# Side-chain replacements in a minibinder for PTS fructose transporter subunit IIA

The target is PTS fructose transporter subunit IIA from Coriobacteriia.

Target sequence: MAGFIGVENVMLGRHAASRDEVLRDLADKACELGVTSNSDAVYRSFLQREDMGPTGMMEGFAIPHAKSSAITAATIIVYKNGSKLDWPSFDEQPVDICVALLVPDGEAGTTHIKLLSKTAVLLMDDDFKSLLRDADDAEAIVRAINERLEEV

Starting binder sequence: EKKIYGTLDIIKKVNGEWIVKTFELDKEEFKLMKHLVKFFKEFGMSDEPGDFYVLLKSFEGEINILFFESDEDVDIFEDVVEKVLKLINKKNQ

Structure prediction before any mutation:
Amino acid sequence: MAGFIGVENVMLGRHAASRDEVLRDLADKACELGVTSNSDAVYRSFLQREDMGPTGMMEGFAIPHAKSSAITAATIIVYKNGSKLDWPSFDEQPVDICVALLVPDGEAGTTHIKLLSKTAVLLMDDDFKSLLRDADDAEAIVRAINERLEEV
Amino acid sequence: EKKIYGTLDIIKKVNGEWIVKTFELDKEEFKLMKHLVKFFKEFGMSDEPGDFYVLLKSFEGEINILFFESDEDVDIFEDVVEKVLKLINKKNQ
Repeated sequence: MAGFIGVENVMLGRHAASRDEVLRDLADKACELGVTSNSDAVYRSFLQREDMGPTGMMEGFAIPHAKSSAITAATIIVYKNGSKLDWPSFDEQPVDICVALLVPDGEAGTTHIKLLSKTAVLLMDDDFKSLLRDADDAEAIVRAINERLEEV
Repeated sequence: EKKIYGTLDIIKKVNGEWIVKTFELDKEEFKLMKHLVKFFKEFGMSDEPGDFYVLLKSFEGEINILFFESDEDVDIFEDVVEKVLKLINKKNQ
């Protein structure tokens, strides 16, 4: 599988003060990655999704996501914050690690479902969660994610 | 022992015949499956009824339904359900 992410998709050592600051940083990163030319549209899409319900999953992990016509290719961005943030979550715990999903608005559903499915399984896997929480190395995170996305 | 609180049914029509696979869920499993179903639903799954869907029901009457556009898509979701339930069972052993 061609990887959805490289080391450029991994944001470590961050010091955001709020959920919305993280979402802004994610939108700006999407622009740096070249998957959008309109970071504000991506940011608004993240916020619109947050208004629909929690994106925090459990144990300090969240899957914020944006679906927008401004996004030209599906991708994942990993974001590790130095402190836990007030972030609406299904288990009502604060969040310090995000696996963000970005998808084009008109793309076929199977690609979206594969991305969503693999991400959900990864965040239910205790070994993967421990790796993601403990790793200081973007290359290790990228390899772990890309290897698990190739499980065929 | 495991008290069954509800079910998750994977429902699909293959070659003109309906096939149903049922996962019996305790209360903790049902809560997790509800999060999973809601997450997929909110990410832009199909709102149109069709031949490929998931039905999450509790014995207390809660119902959640999630439609897919294809056999492949619902099979991917089924695989997620199996993996997640195996992970919970390992954790509880």

All structures and effects on binding described here are inferred by computation, and none has been measured.

## Strand 4 and the adjoining loop

The first step, F68V, shortens binder Phe68, which rests against target Ile113. Predicted affinity is about the same, so the starting design remains the reference, the best design so far, on which each step is built and against which it is judged. Val68 has no steady contact with the target, suggesting that the ring adds little here.

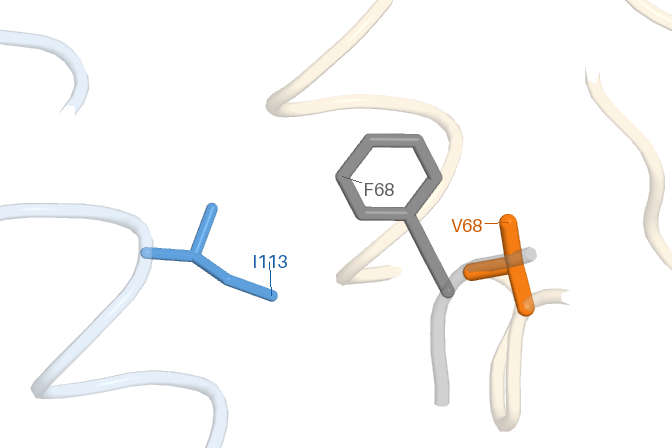
F68V beside target Ile113, with the old side chain in gray, the new one in orange and target residues in blue. Here and below, any dashes link polar atoms that lie close in one sampled model; the text counts only contacts that most of the models share.

E69R reverses the charge of binder Glu69, a loop residue with no lasting target contact. The replacement is expected neither to help nor to hurt, and is set aside. Arg69 only grazes target Ala108 and Gly109, neither of which offers a charged partner.

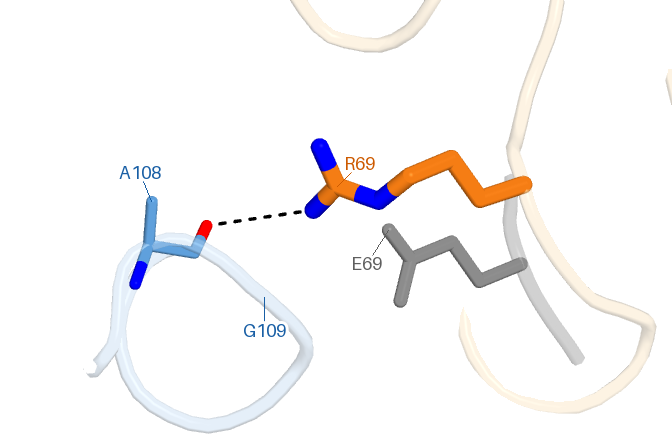
E69R with target Ala108 and Gly109.

## The end of helix 1 and its loop

F43P replaces binder Phe43, a loop residue that lies against target His65, Leu101, Val103 and Leu116. Predicted affinity rises, and this design becomes the reference. Pro43 meets a different patch, target Gln48, Arg49 and Met52. Binder Phe39 gains a backbone hydrogen bond to target Arg49, and binder Glu42 reaches target His112, although binder Met45 leaves target Ile113. Since hydrophobic contacts are given up, the benefit may come from proline restricting the loop to a shape that seats its neighbors better.

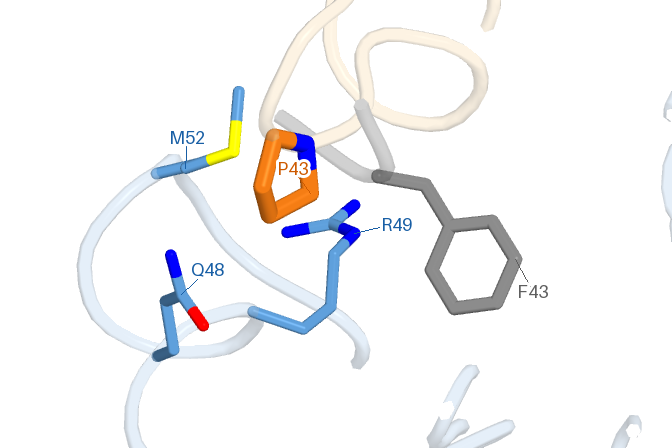
F43P with target Gln48, Arg49 and Met52, the old binder superimposed on the new pose.

In helix 1, K38N changes binder Lys38, which just brushes target Arg49. Predicted binding holds level, and the reference keeps lysine. Asn38 hydrogen-bonds through its backbone to target Arg49 and also bonds to the backbone of target Pro54. These bonds may do little more than repay the cost of displacing water.

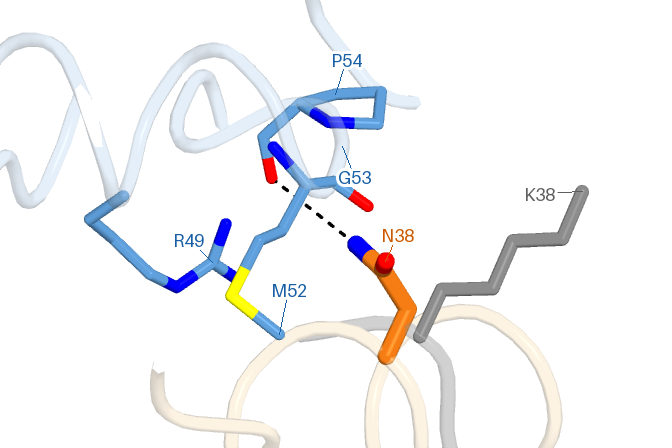
K38N with target Arg49, Met52, Gly53 and Pro54.

## Around target Phe90 and Met124

I88W puts a large ring on helix 2, where binder Ile88 makes no steady target contact. The replacement is predicted to strengthen binding and is carried forward. Trp88 lies against target Met58, Phe90 and Met124, while binder Lys38 and Phe39 gain backbone hydrogen bonds to target Arg49 and His65, respectively. The indole probably spans a gap that isoleucine cannot, reaching methionines and an aromatic ring that suit its broad face.

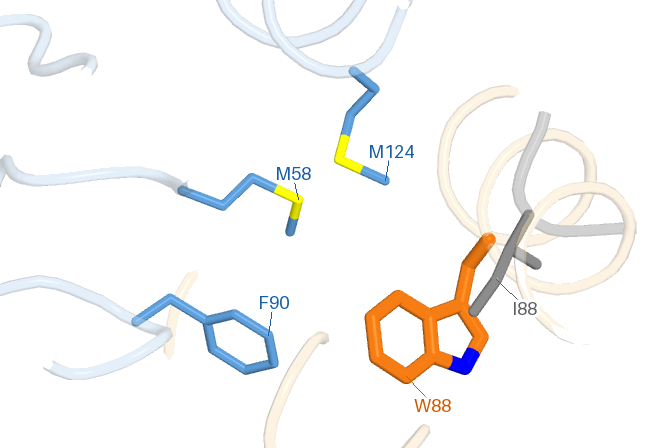
I88W with target Met58, Phe90 and Met124.

Next comes H35Y. Binder His35, on helix 1, touches target Pro54 and Phe90 and hydrogen-bonds to the backbone of target Gly56. Predicted affinity hardly moves, so histidine stays. Tyr35 spreads over the target loop from Pro54 to Met57, retains Phe90 and bonds to the Thr55 backbone instead. Binder Phe39 loses its backbone bond to target Arg49, which may offset the wider contact.

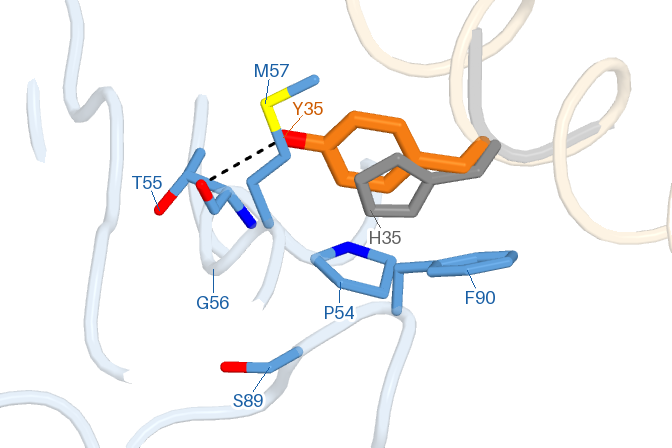
H35Y with target Pro54 through Met57, Ser89 and Phe90.

P43T/W88Y alters binder Pro43, now against target Gln48 and Met52, together with binder Trp88, against target Met58, Phe90 and Met124. Predicted affinity falls, and neither replacement is kept. Thr43 contacts target His112 and bonds to it through the backbone, while binder Glu42 loses its hold on that histidine and its salt bridge to target Lys67. Tyr88 reaches only target Met124. A rearranged loop or a smaller ring could explain the loss, and this step cannot separate them.

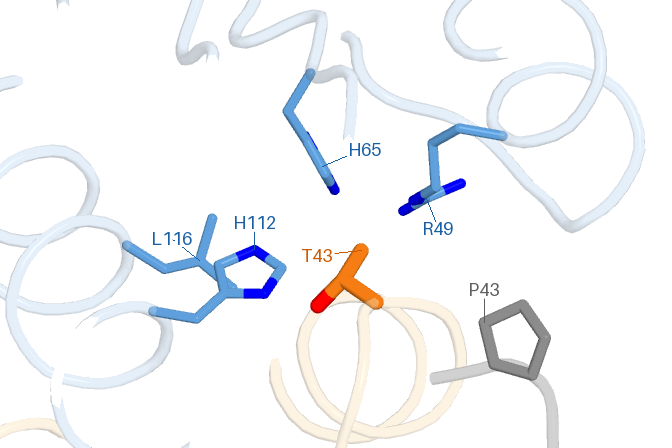
P43T with target Arg49, His65, His112 and Leu116, the old binder superimposed on the new pose.

## The contact face of helix 1

L32P/F39N changes binder Leu32, which touches target Phe90, and binder Phe39, which sits among target Met57, Ile63, His65 and Leu116 and bonds through its backbone to target Arg49 and His65. The pair is predicted to weaken binding greatly and is dropped. Pro32 still touches target Phe90, and Asn39 retains the backbone bonds but none of the ring's packing. A polar amide probably suits this largely hydrophobic pocket poorly, and proline may also distort the helix, so neither can be blamed alone.

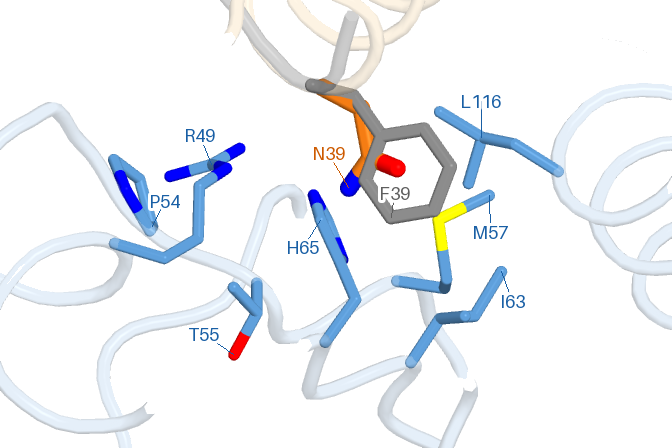
F39N with target residues including Arg49, Met57, Ile63, His65 and Leu116.

F39L acts on binder Phe39 alone, in the same pocket of target Met57, Ile63, His65 and Leu116. This replacement is expected to help, and it joins the reference. Leu39 keeps the backbone bonds but packs only against target Leu116. Binder Lys41 gains a backbone bond to target Arg49, while binder Glu42 loses its salt bridge to target Lys67. The contacts do not readily explain the gain, though a smaller hydrophobic side chain may fit with less strain.

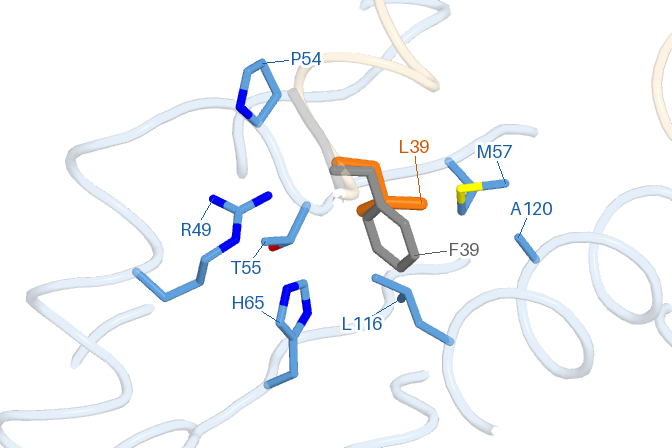
F39L with target residues including Arg49, Met57, His65 and Leu116.

With L32Y, a ring replaces binder Leu32, which now touches target Phe90 and Met124. No real change in binding is predicted, and leucine is retained. Tyr32 keeps those partners and adds target Met58. Binder Trp88 already covers this patch, perhaps leaving little surface to bury.

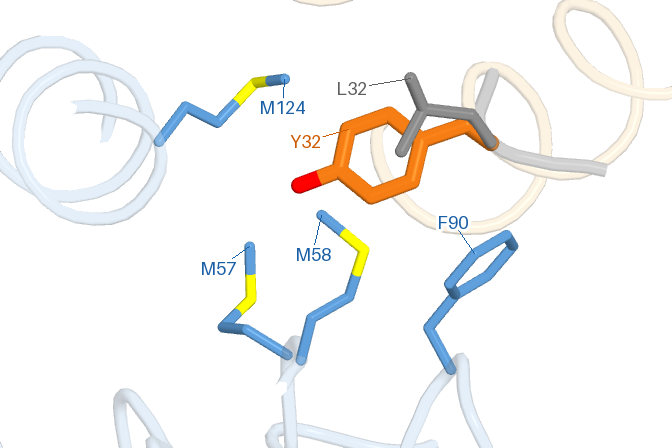
L32Y with target Met57, Met58, Phe90 and Met124.

L39R replaces binder Leu39, with its packing against target Leu116 and its backbone bonds to target Arg49 and His65. Predicted affinity falls sharply, so the reference stands. Arg39 lies against target Ile63 and Leu116 and hydrogen-bonds to their backbones and to target Thr119. However, the position's earlier backbone bonds disappear, as do the bond from binder Lys41 to target Arg49 and the salt bridge from binder Glu72 to target Lys114. Burying a charge without an acidic partner likely costs more than the new bonds return.

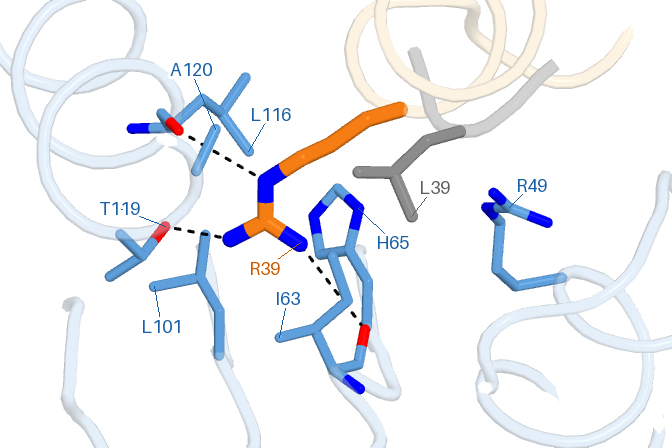
L39R with target residues including Ile63, His65, Leu116 and Thr119.

Just past the helix, K41M removes the charge of binder Lys41, whose backbone bonds to target Arg49. The step is predicted to be neutral and is not adopted. Met41 makes the same bond, consistent with an interaction that depends little on the side chain.

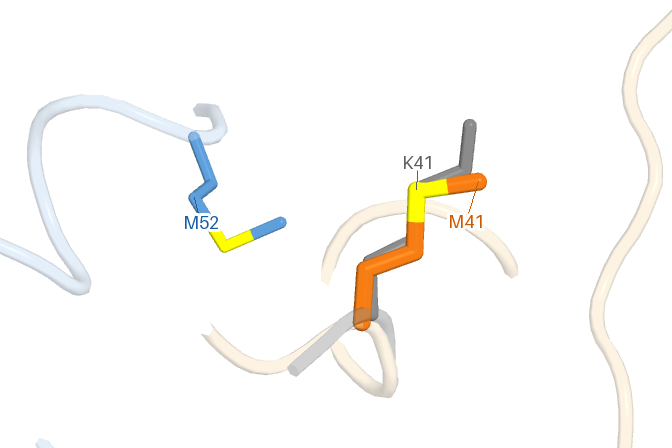
K41M with target Met52.

## Helix 2 and the binder's strands

F67N/V80M changes binder Phe67, a strand 4 residue without steady target contact, and binder Val80, which faces target Ser117 and Val121 from helix 2. Together they are predicted to strengthen binding, and both enter the reference. Asn67 stays clear of the target, and Met80 keeps valine's partners. Packing appears between binder Leu39, Asp73 and Val84 and target His65, Thr110 and Val121, respectively, although binder Glu72 loses its salt bridge to target Lys114. The helices may settle a little differently, but neither replacement can be credited separately.

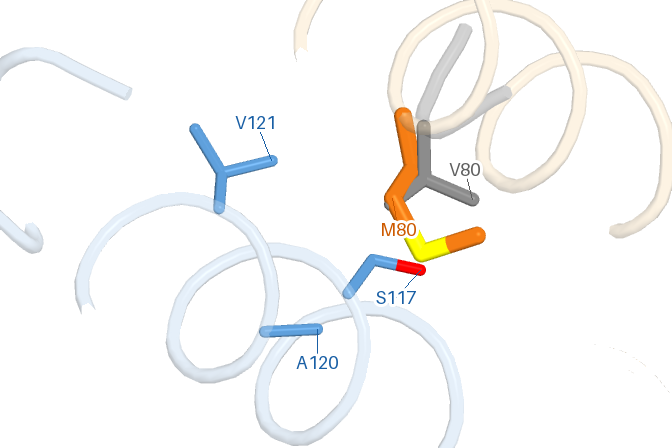
V80M with target Ser117, Ala120 and Val121.

V81A trims binder Val81, which has no persistent contact with the target. Predicted affinity is essentially unchanged, and valine remains. Ala81 makes no steady contact either, so the position probably lies outside the binding face.

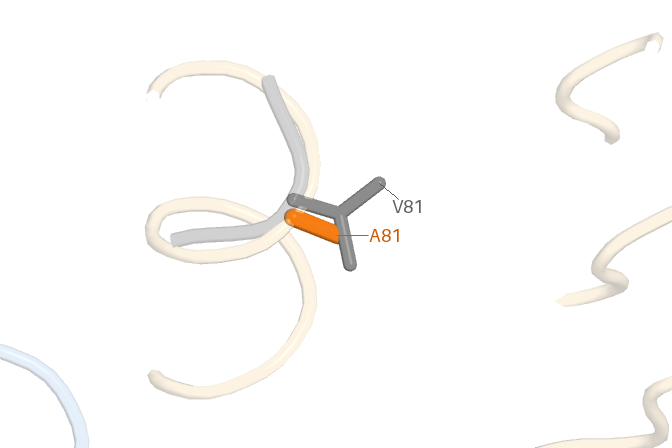
V81A, with no target residue near enough to draw.

I76L moves the branch point of binder Ile76, which leans on target Ile113 and Lys114. Binding is expected to stay much the same, and the reference is left alone. Leu76 meets the same residues, suggesting that this surface accepts either aliphatic shape.

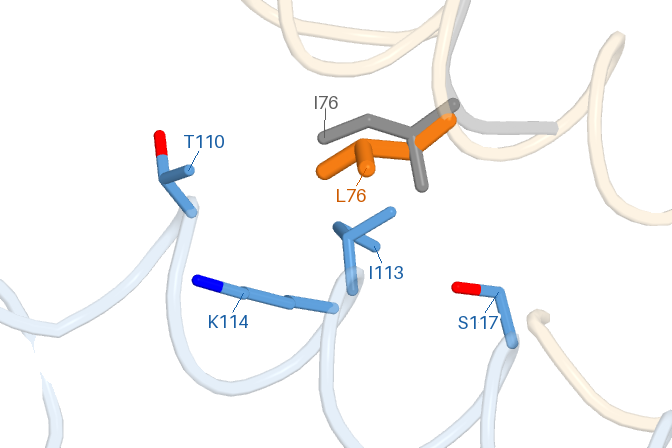
I76L with target Thr110, Ile113, Lys114 and Ser117.

M80T puts a short polar side chain in place of binder Met80, against target Ser117 and Val121. Predicted affinity holds steady, and methionine is kept. Thr80 gives up target Val121 but still touches target Ser117 and now hydrogen-bonds to it, possibly an even trade. Methionine's length therefore seems unnecessary for the earlier gain from F67N/V80M.

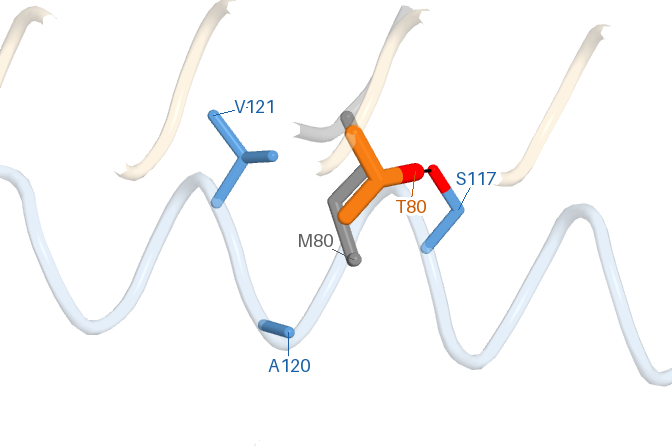
M80T with target Ser117, Ala120 and Val121.

V84W enlarges binder Val84, which sits against target Val121 and Met124. The replacement is expected to hurt and is discarded. Trp84 keeps those partners, adds target Met57, Met58 and Ala120, and hydrogen-bonds to the Ala120 backbone. These contacts do not account for the loss. One possibility is that the ring crowds a space that valine already fills well.

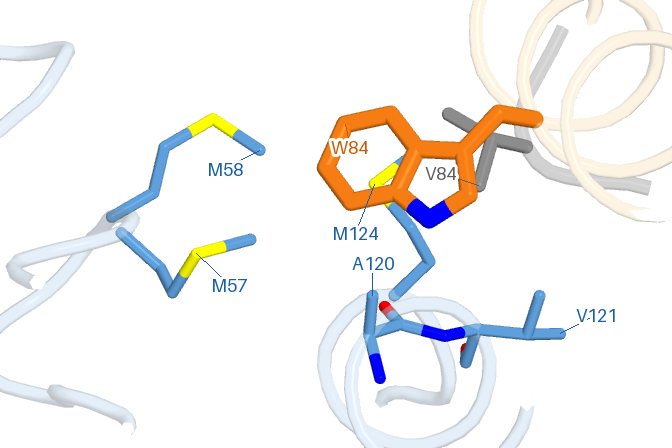
V84W with target Met57, Met58, Ala120, Val121 and Met124.

On strand 1, V14I lengthens binder Val14, which has no stable target contact. Predicted binding is about equal, so the reference keeps valine. Ile14 likewise stays away from the target, which probably explains the lack of effect.

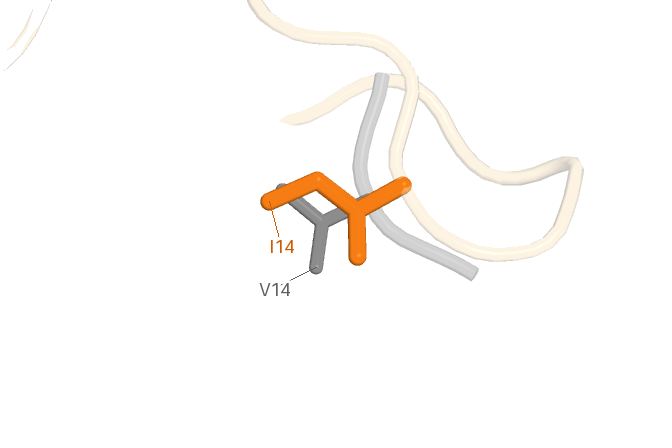
V14I, with no target residue close enough to show.

## The interface as a whole

The best design carries F39L/F43P/F67N/V80M/I88W. It is predicted to bind far more strongly than the starting design, and its interface is modelled with confidence.

Final binder sequence: EKKIYGTLDIIKKVNGEWIVKTFELDKEEFKLMKHLVKLFKEPGMSDEPGDFYVLLKSFEGEINILNFESDEDVDIFEDMVEKVLKLWNKKNQ

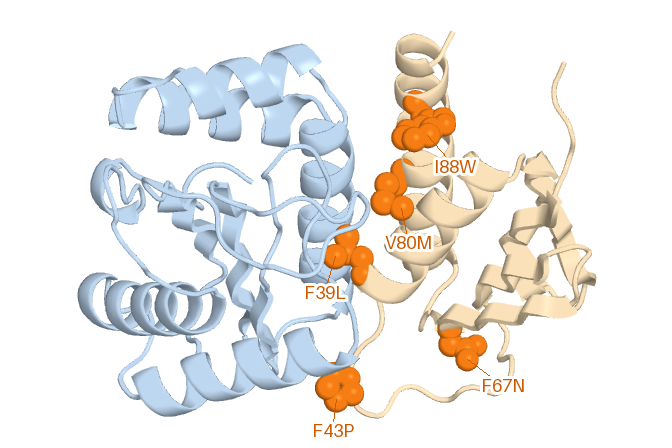
The final complex, with the target in pale blue, the binder in pale orange and side chains that differ from the start as orange spheres.

The predictions favor a binder whose helices cover the target's hydrophobic patches with side chains of fitting size. At binder position 39, beside target His65 and Leu116, they prefer leucine to phenylalanine, with the backbone bonded to target Arg49 and His65. At binder position 43 they favor proline near target Met52, and at position 88 a tryptophan that spans target Met58, Phe90 and Met124.

Along binder helix 2, the predictions accept isoleucine or leucine at 76 against target Ile113 and Lys114, and methionine or threonine at 80 against target Ser117, the latter two examined only alongside binder Asn67. They prefer the compact valine at 84 against target Val121 and Met124. Polar contacts flank this core in the model, though no step probes them directly: binder Glu42 pairs with target Lys67, binder Asp73 with target Thr110, and binder Lys91 with target Glu59 and Asp126, close to the like charge of target Lys129.

The predictions argue against arginine at binder position 39, tryptophan at 84, and the pairs L32P/F39N and P43T/W88Y. They reward added bulk where the old side chain falls short of a hydrophobic patch, as at 88, but not at 32, 35 or 84, where the binder already meets the target.